# Side-chain swaps in a nanobody against 6-carboxy-5,6,7,8-tetrahydropterin synthase

The target is 6-carboxy-5,6,7,8-tetrahydropterin synthase from *Lactococcus garvieae*.

Target sequence: MKRIYRLKFYINASHAIRWEKGIGQKHNHTWEIVCEFKGLNDKFISFFEAEKVVRNILDKFEGTYLNETPTFQNINPTLENVTEVFFERLSQDIKKVDGQLVQVEIAEKPTHIFRIEAEDDL

Starting nanobody, numbered sequentially along the chain: QVQLQESGGGLVQAGGSLRLSCATSTHIFAFMDFAWFRQAPGKEREFVAVLRQPGLSTDYANSVKNRFTISRDNAKNTVYLQMNSLKPEDTAVYYCAAAVLLDEVHSEEEFSNWGQGTQVTVSS

In silico complex, binder last:
């Protein structure tokens, strides 16, 4: 039996994709972020504390032009890359509230969704 | 999950040199910022150096500036700390740290991934 906490968030941020011939158009998206956690060592986690952890990370993106943030000045802020860095940061930060990250799913629009699932250590 | 393993510590005489290595096992090496911190006996852990992504700045603690150099080898997913002109006050356990989405480059609270440390001892 798996016990999973699921949290959903929305943020606004813009980005432009770079390629060899230049930079694409700047697009603003409402990004949908779905995070799933389990309790580390079967501990209960607080929805309120988990929300604080996730929101603290999302605040780095909220209202920004991703290309001008330190992380994405030299790395394309693609849906995949945004999901990669978010997953890594959250997988560590959620441990502070006895959580273990199970998966992250990010959509830049309803039809374009990228998901990362943690490998199960059990 | 990012794992960090330091190596290259040891005993060296004052004026000597050592190179520390921090091997990583991550597919997101290119997205990460790396730092070295150190902790001498009875003291708090202190910042030594930070290496940001290419195109971003590097920075050093004043006590090691011009003597230590932080670098990376992307082919080996490895970060280095070259320590020259070593002094007895450089004696400490040296820790490699890594983060994504780093805001404050000198704050240990911004780094969530840490190695277990390597001892550097500088004799007189």

All structures and binding effects here are a prediction model's best guesses, not measurements.

## Step 1: F31Y, G55S and D103R

In summary, these swaps send predicted binding sharply downward. In the starting binder, our reference, CDR1 Phe31 rests on target Ile75, Asn81 and Val85, CDR2 Gly55 grazes target Asn74, and CDR3 Asp103 forms a salt bridge with target Lys60. Arginine may repel that lysine, but the variant has no reliable pose, and no single swap can be blamed.

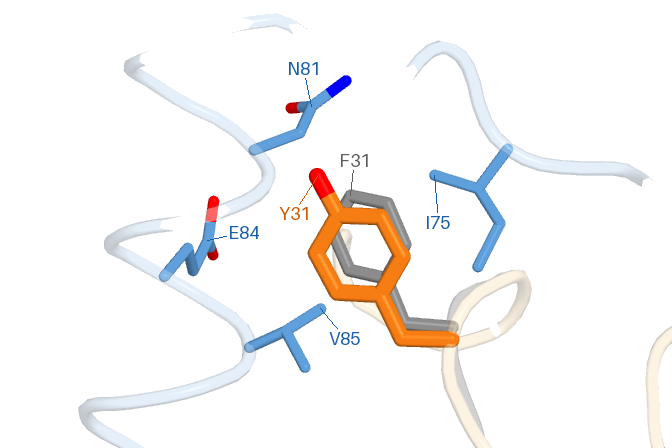
F31Y near target Ile75, Asn81, Glu84 and Val85, with the old side chain gray, the new one orange and target residues blue. Each close-up shows one of several predicted models, with close polar atoms joined by dashes; the text goes by what most predictions agree on, which may be fewer bonds.

## Step 2: S112G

Should the binder carry S112G, its affinity is predicted to rise. CDR3 Ser112 lies against target Gln92, whereas glycine hydrogen-bonds to it through the backbone, and binder Asn113 loses its own bond to that glutamine. Removing the side chain may let the backbone settle closer. This variant becomes the reference.

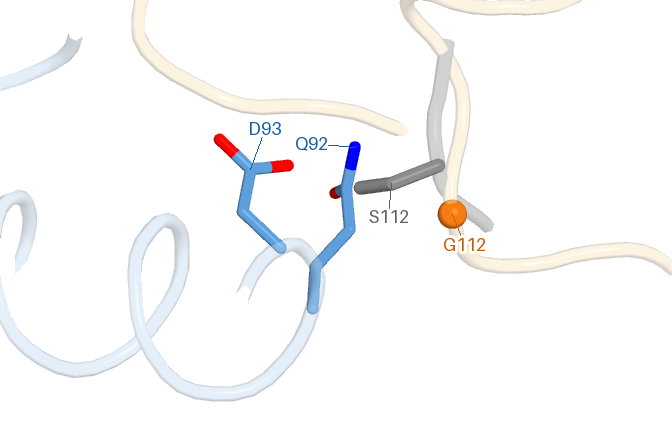
S112G beside target Gln92 and Asp93.

## Step 3: F31L, R52S and G112R

Modelled binding for this variant seems far weaker than for the reference. The binder gives up its Phe31 ring, the CDR2 Arg52 that skims target Pro70, and the glycine bonded to target Gln92. Lost packing or crowding could be responsible, but the modelled complex is too uncertain to tell.

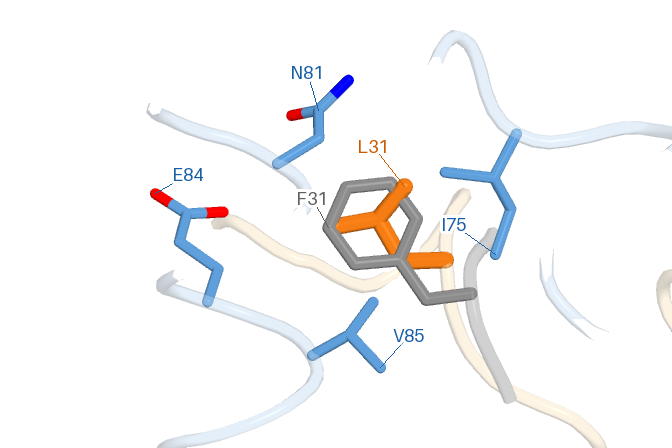
F31L among target Ile75, Asn81, Glu84 and Val85.

## Step 4: V100D

Bottom line on V100D: much poorer predicted binding. CDR3 Val100 sits against target Glu88 and Arg89, with a backbone hydrogen bond to the latter. Aspartate yields no trustworthy pose, plausibly because it puts a negative charge beside the glutamate, where a nonpolar group used to fit.

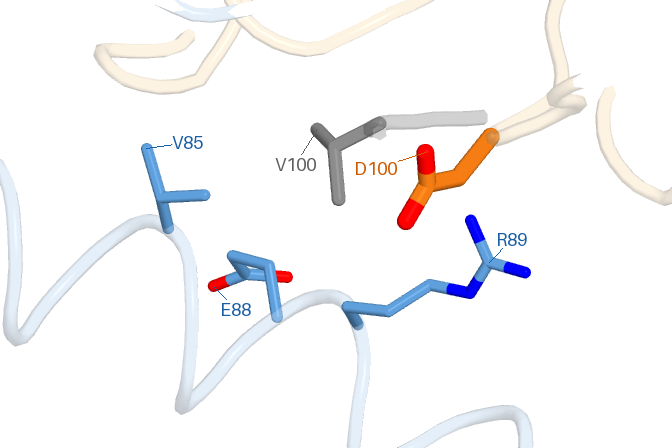
V100D beside target Val85, Glu88 and Arg89.

## Step 5: R52Q, V100A and L101M

The direction of computed binding with these swaps is steeply downward. In the reference, CDR3 Leu101 nestles among target Lys60, Phe61, Thr71, Val85 and Arg89. Reshaping it while trimming neighbouring Val100 may undo their packing, though the binder's peripheral Arg52 changes too, and no dependable pose emerges.

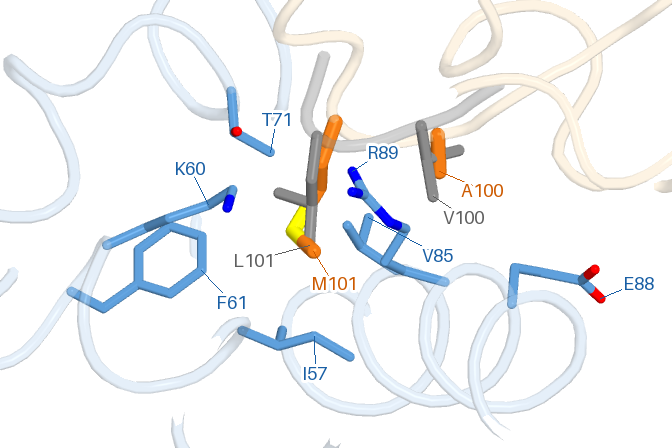
L101M and V100A with target Ile57, Lys60, Phe61, Thr71, Val85, Glu88 and Arg89.

## Step 6: F111D

Should the binder carry F111D, its affinity is expected to fall steeply. CDR3 Phe111 only brushes target Gln92, so target contacts do not explain the loss, and the variant cannot be placed reliably. The ring may instead support the loop's own shape.

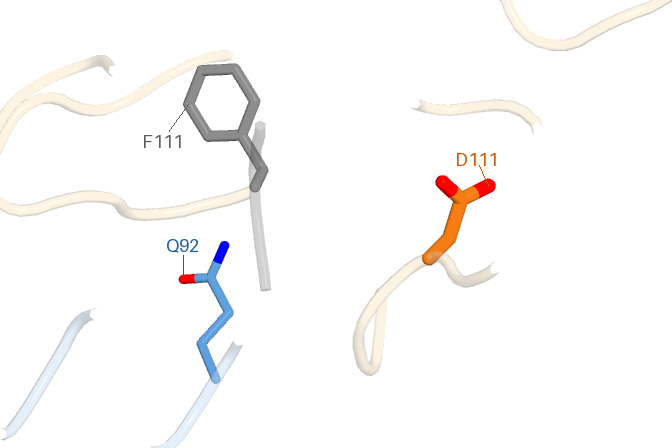
F111D near target Gln92, with the variant laid onto the reference pose.

## Step 7: E110D

Predicted binding strength for E110D seems lower than for the reference. CDR3 Glu110 makes a salt bridge with target Arg89 and a backbone hydrogen bond to target Gln92. Aspartate keeps only the backbone bond. Its charge is the same, but a side chain one carbon shorter apparently cannot reach the arginine.

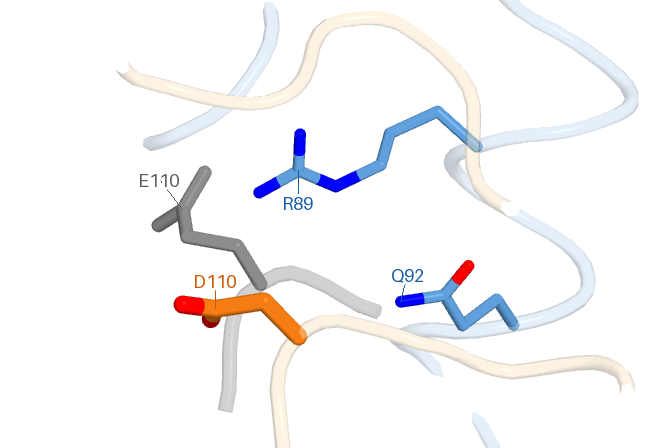
E110D with target Arg89 and Gln92.

## Step 8: L101T

Bottom line on L101T: poorer computed binding. Threonine touches target Pro70 and Thr71 but abandons leucine's contacts with target Lys60, Phe61, Val85 and Arg89, and the backbone hydrogen bond moves from Arg89 to Thr71. CDR2 gains contacts with target Gln73 and Asn74, while binder Asn113 loses its bond to target Glu88. The gains apparently cannot make up for the losses.

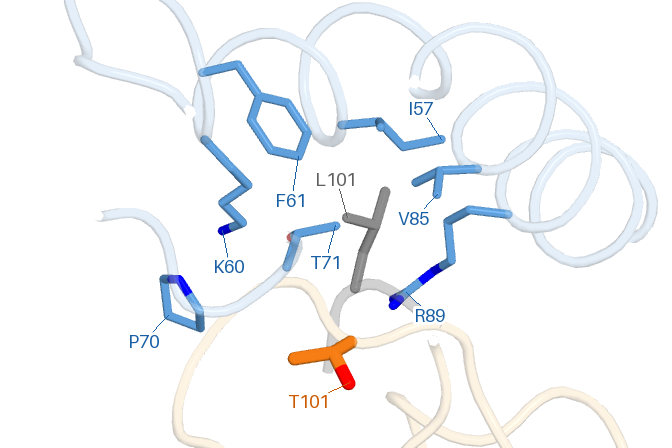
L101T amid target Ile57, Lys60, Phe61, Pro70, Thr71, Val85 and Arg89.

## Step 9: F31Y, D103G and G112Q

In summary, this trio drives predicted binding far downward. It adds a hydroxyl to the binder's Phe31 ring, removes the charge paired with target Lys60, and adds bulk beside target Gln92. No credible pose results. As in step 1, F31Y comes with the loss of Asp103, so tyrosine's own effect remains unknown.

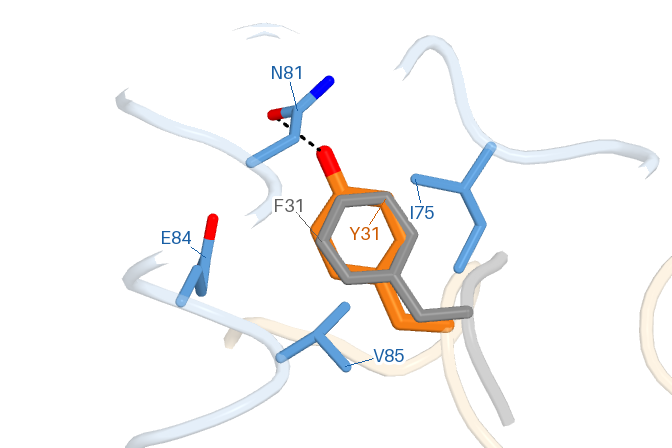
F31Y against target Ile75, Asn81, Glu84 and Val85.

## Step 10: P54S, V100Q and E110H

Should the binder carry these swaps, its modelled affinity will drop greatly. The reference's CDR2 Pro54 bonds to target Asn74 through its backbone, while Val100 and Glu110 both engage target Arg89. Making position 100 polar and removing the negative charge at 110 could each hurt, but there is no firm pose to confirm either.

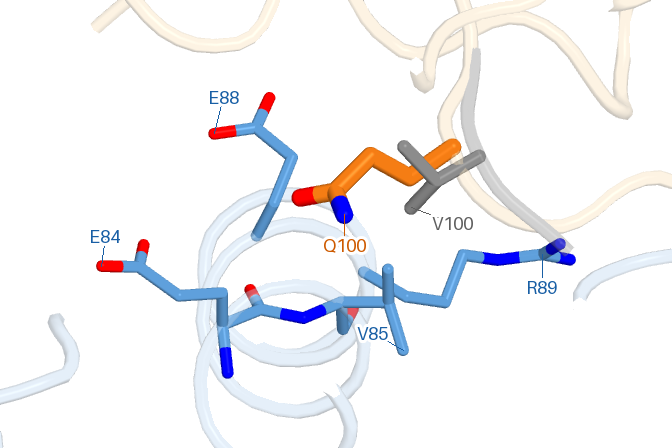
V100Q laid onto the reference pose, near target Glu84, Val85, Glu88 and Arg89.

## Step 11: E109D

Computed binding strength for E109D seems about level with the reference, which stays unchanged. CDR3 Glu109 hardly reaches target Gln92 and Lys96, and aspartate grazes only the lysine. Binder Gln53 also loses its bond to the backbone of target Thr71. Length probably matters little here because there is no salt bridge to break.

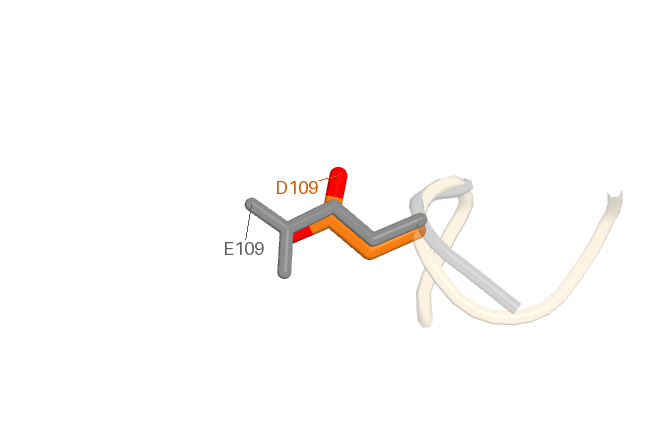
E109D, with no target residue near enough to draw.

## Step 12: I28L, P54G and V100I

Bottom line on these swaps: improved predicted binding. CDR1 Leu28 lies on target Glu84 and Glu88 as isoleucine did, and Gly54 gives up the bond to target Asn74. Ile100 keeps its contact with target Glu88 and its backbone bond to target Arg89, but no longer packs against that arginine.

Nearby, binder Leu101 trades contact with target Lys60 for a backbone bond to target Thr71, and Leu102 reaches target Ile57. Binder Leu56 shifts from target Pro70 to Asn74. This resettling may explain the gain, though no swap can be credited alone. All three enter the new reference.

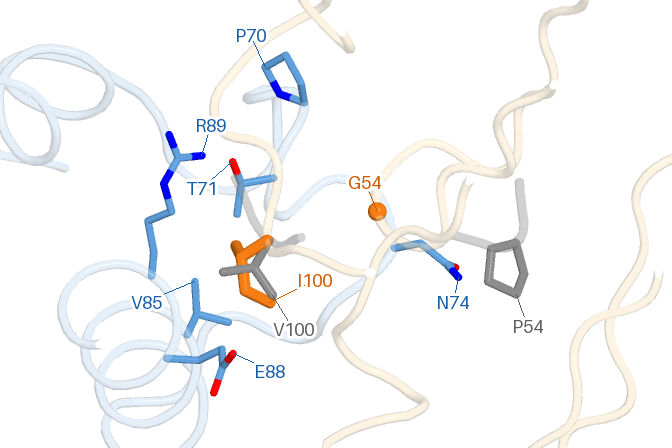
V100I and P54G with target Pro70, Thr71, Asn74, Val85, Glu88 and Arg89.

## Step 13: L28I, D103S and E109D

The direction of modelled binding here is sharply downward. Binder positions 28 and 109 keep their contacts, but Ser103 offers target Lys60 only a hydrogen bond in place of the salt bridge. Binder Leu101 and Leu102 lose the contacts gained in step 12, although positions 100 and 101 pick up other packing. The missing charge is the likeliest cause, but it is not isolated.

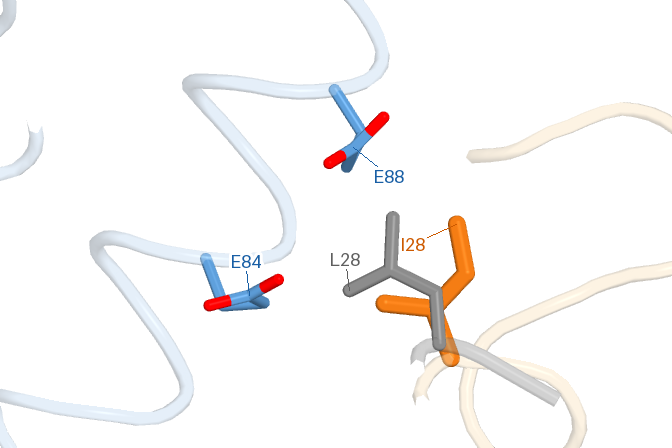
L28I against target Glu84 and Glu88.

## Step 14: M32F, Q53A and E104P

Should the binder carry this set, its affinity is predicted to fall. CDR1 Phe32 meets target Glu88 as methionine did. CDR2 Ala53 gains a backbone bond to target Asn74 and contact with target Ile75, and CDR3 Pro104 settles on target Pro70. However, binder Leu56 leaves target Asn74, and Asn113 loses its bond to target Glu88. These losses may outweigh the new contacts.

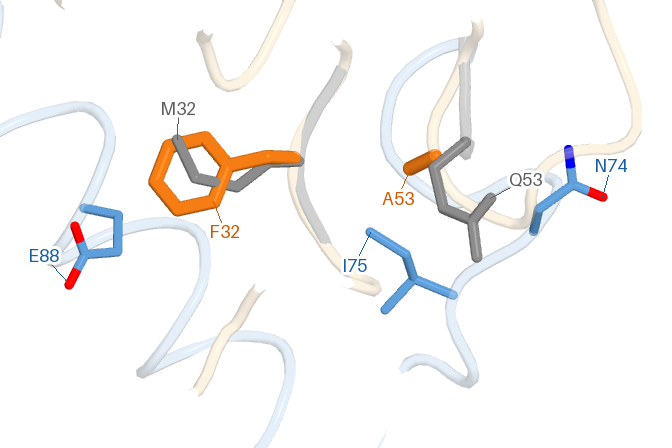
Q53A and M32F with target Asn74, Ile75 and Glu88.

## Step 15: L102I, E110S and G112T

Predicted binding for this variant seems far weaker than for the reference. CDR3 Leu102 normally fits against target Ile57, Lys60, Phe61 and Arg89. Isoleucine branches differently, serine cannot form the salt bridge to target Arg89, and threonine may crowd target Gln92. Without a convincing pose, all three remain suspects.

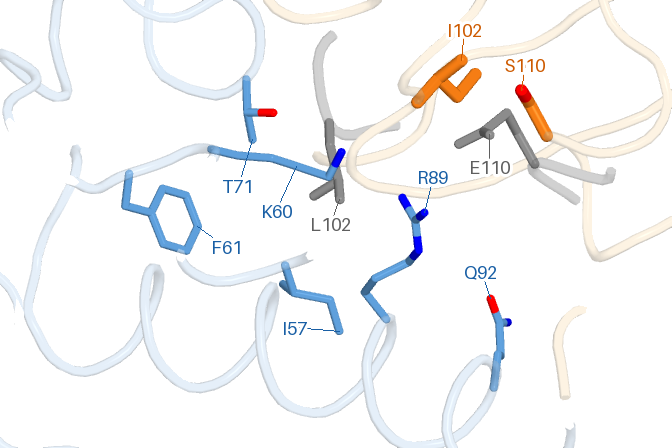
L102I and E110S with target Ile57, Lys60, Phe61, Thr71, Arg89 and Gln92.

## The design with I28L, P54G, V100I and S112G

The best design is the step 12 variant. Its interface is modelled with confidence, and it is predicted to bind far better than the starting nanobody.

Final sequence: QVQLQESGGGLVQAGGSLRLSCATSTHLFAFMDFAWFRQAPGKEREFVAVLRQGGLSTDYANSVKNRFTISRDNAKNTVYLQMNSLKPEDTAVYYCAAAILLDEVHSEEEFGNWGQGTQVTVSS

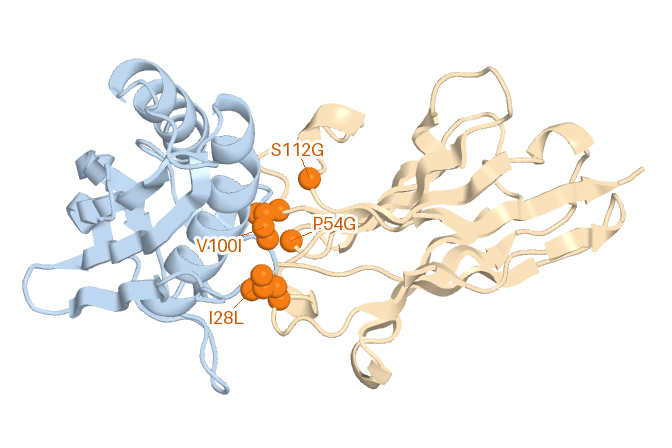
The whole final complex, with the target pale blue, the binder pale orange and side chains that differ from the start as orange spheres.

## What this target wants

The predictions favor a nonpolar CDR3 stretch backed by acidic residues. Binder position 100 suits isoleucine or valine against target Glu88. Leucine suits 101 and 102, the latter covering target Ile57, Lys60, Phe61 and Arg89. Binder Asp103 pairs with target Lys60, and position 110 needs glutamate's reach to target Arg89. Glycine is favored at 112 beside target Gln92, with Asn113 bonding to target Glu88. In CDR1, hydrophobic Leu28, Phe31 and Met32 cover the target helix from Asn81 to Glu88.

The predictions argue against aspartate at binder positions 100, 110 or 111 and threonine at 101. Removing the charge at 103 or putting larger side chains at 112 also looks unfavorable, though that evidence comes mostly from combined swaps.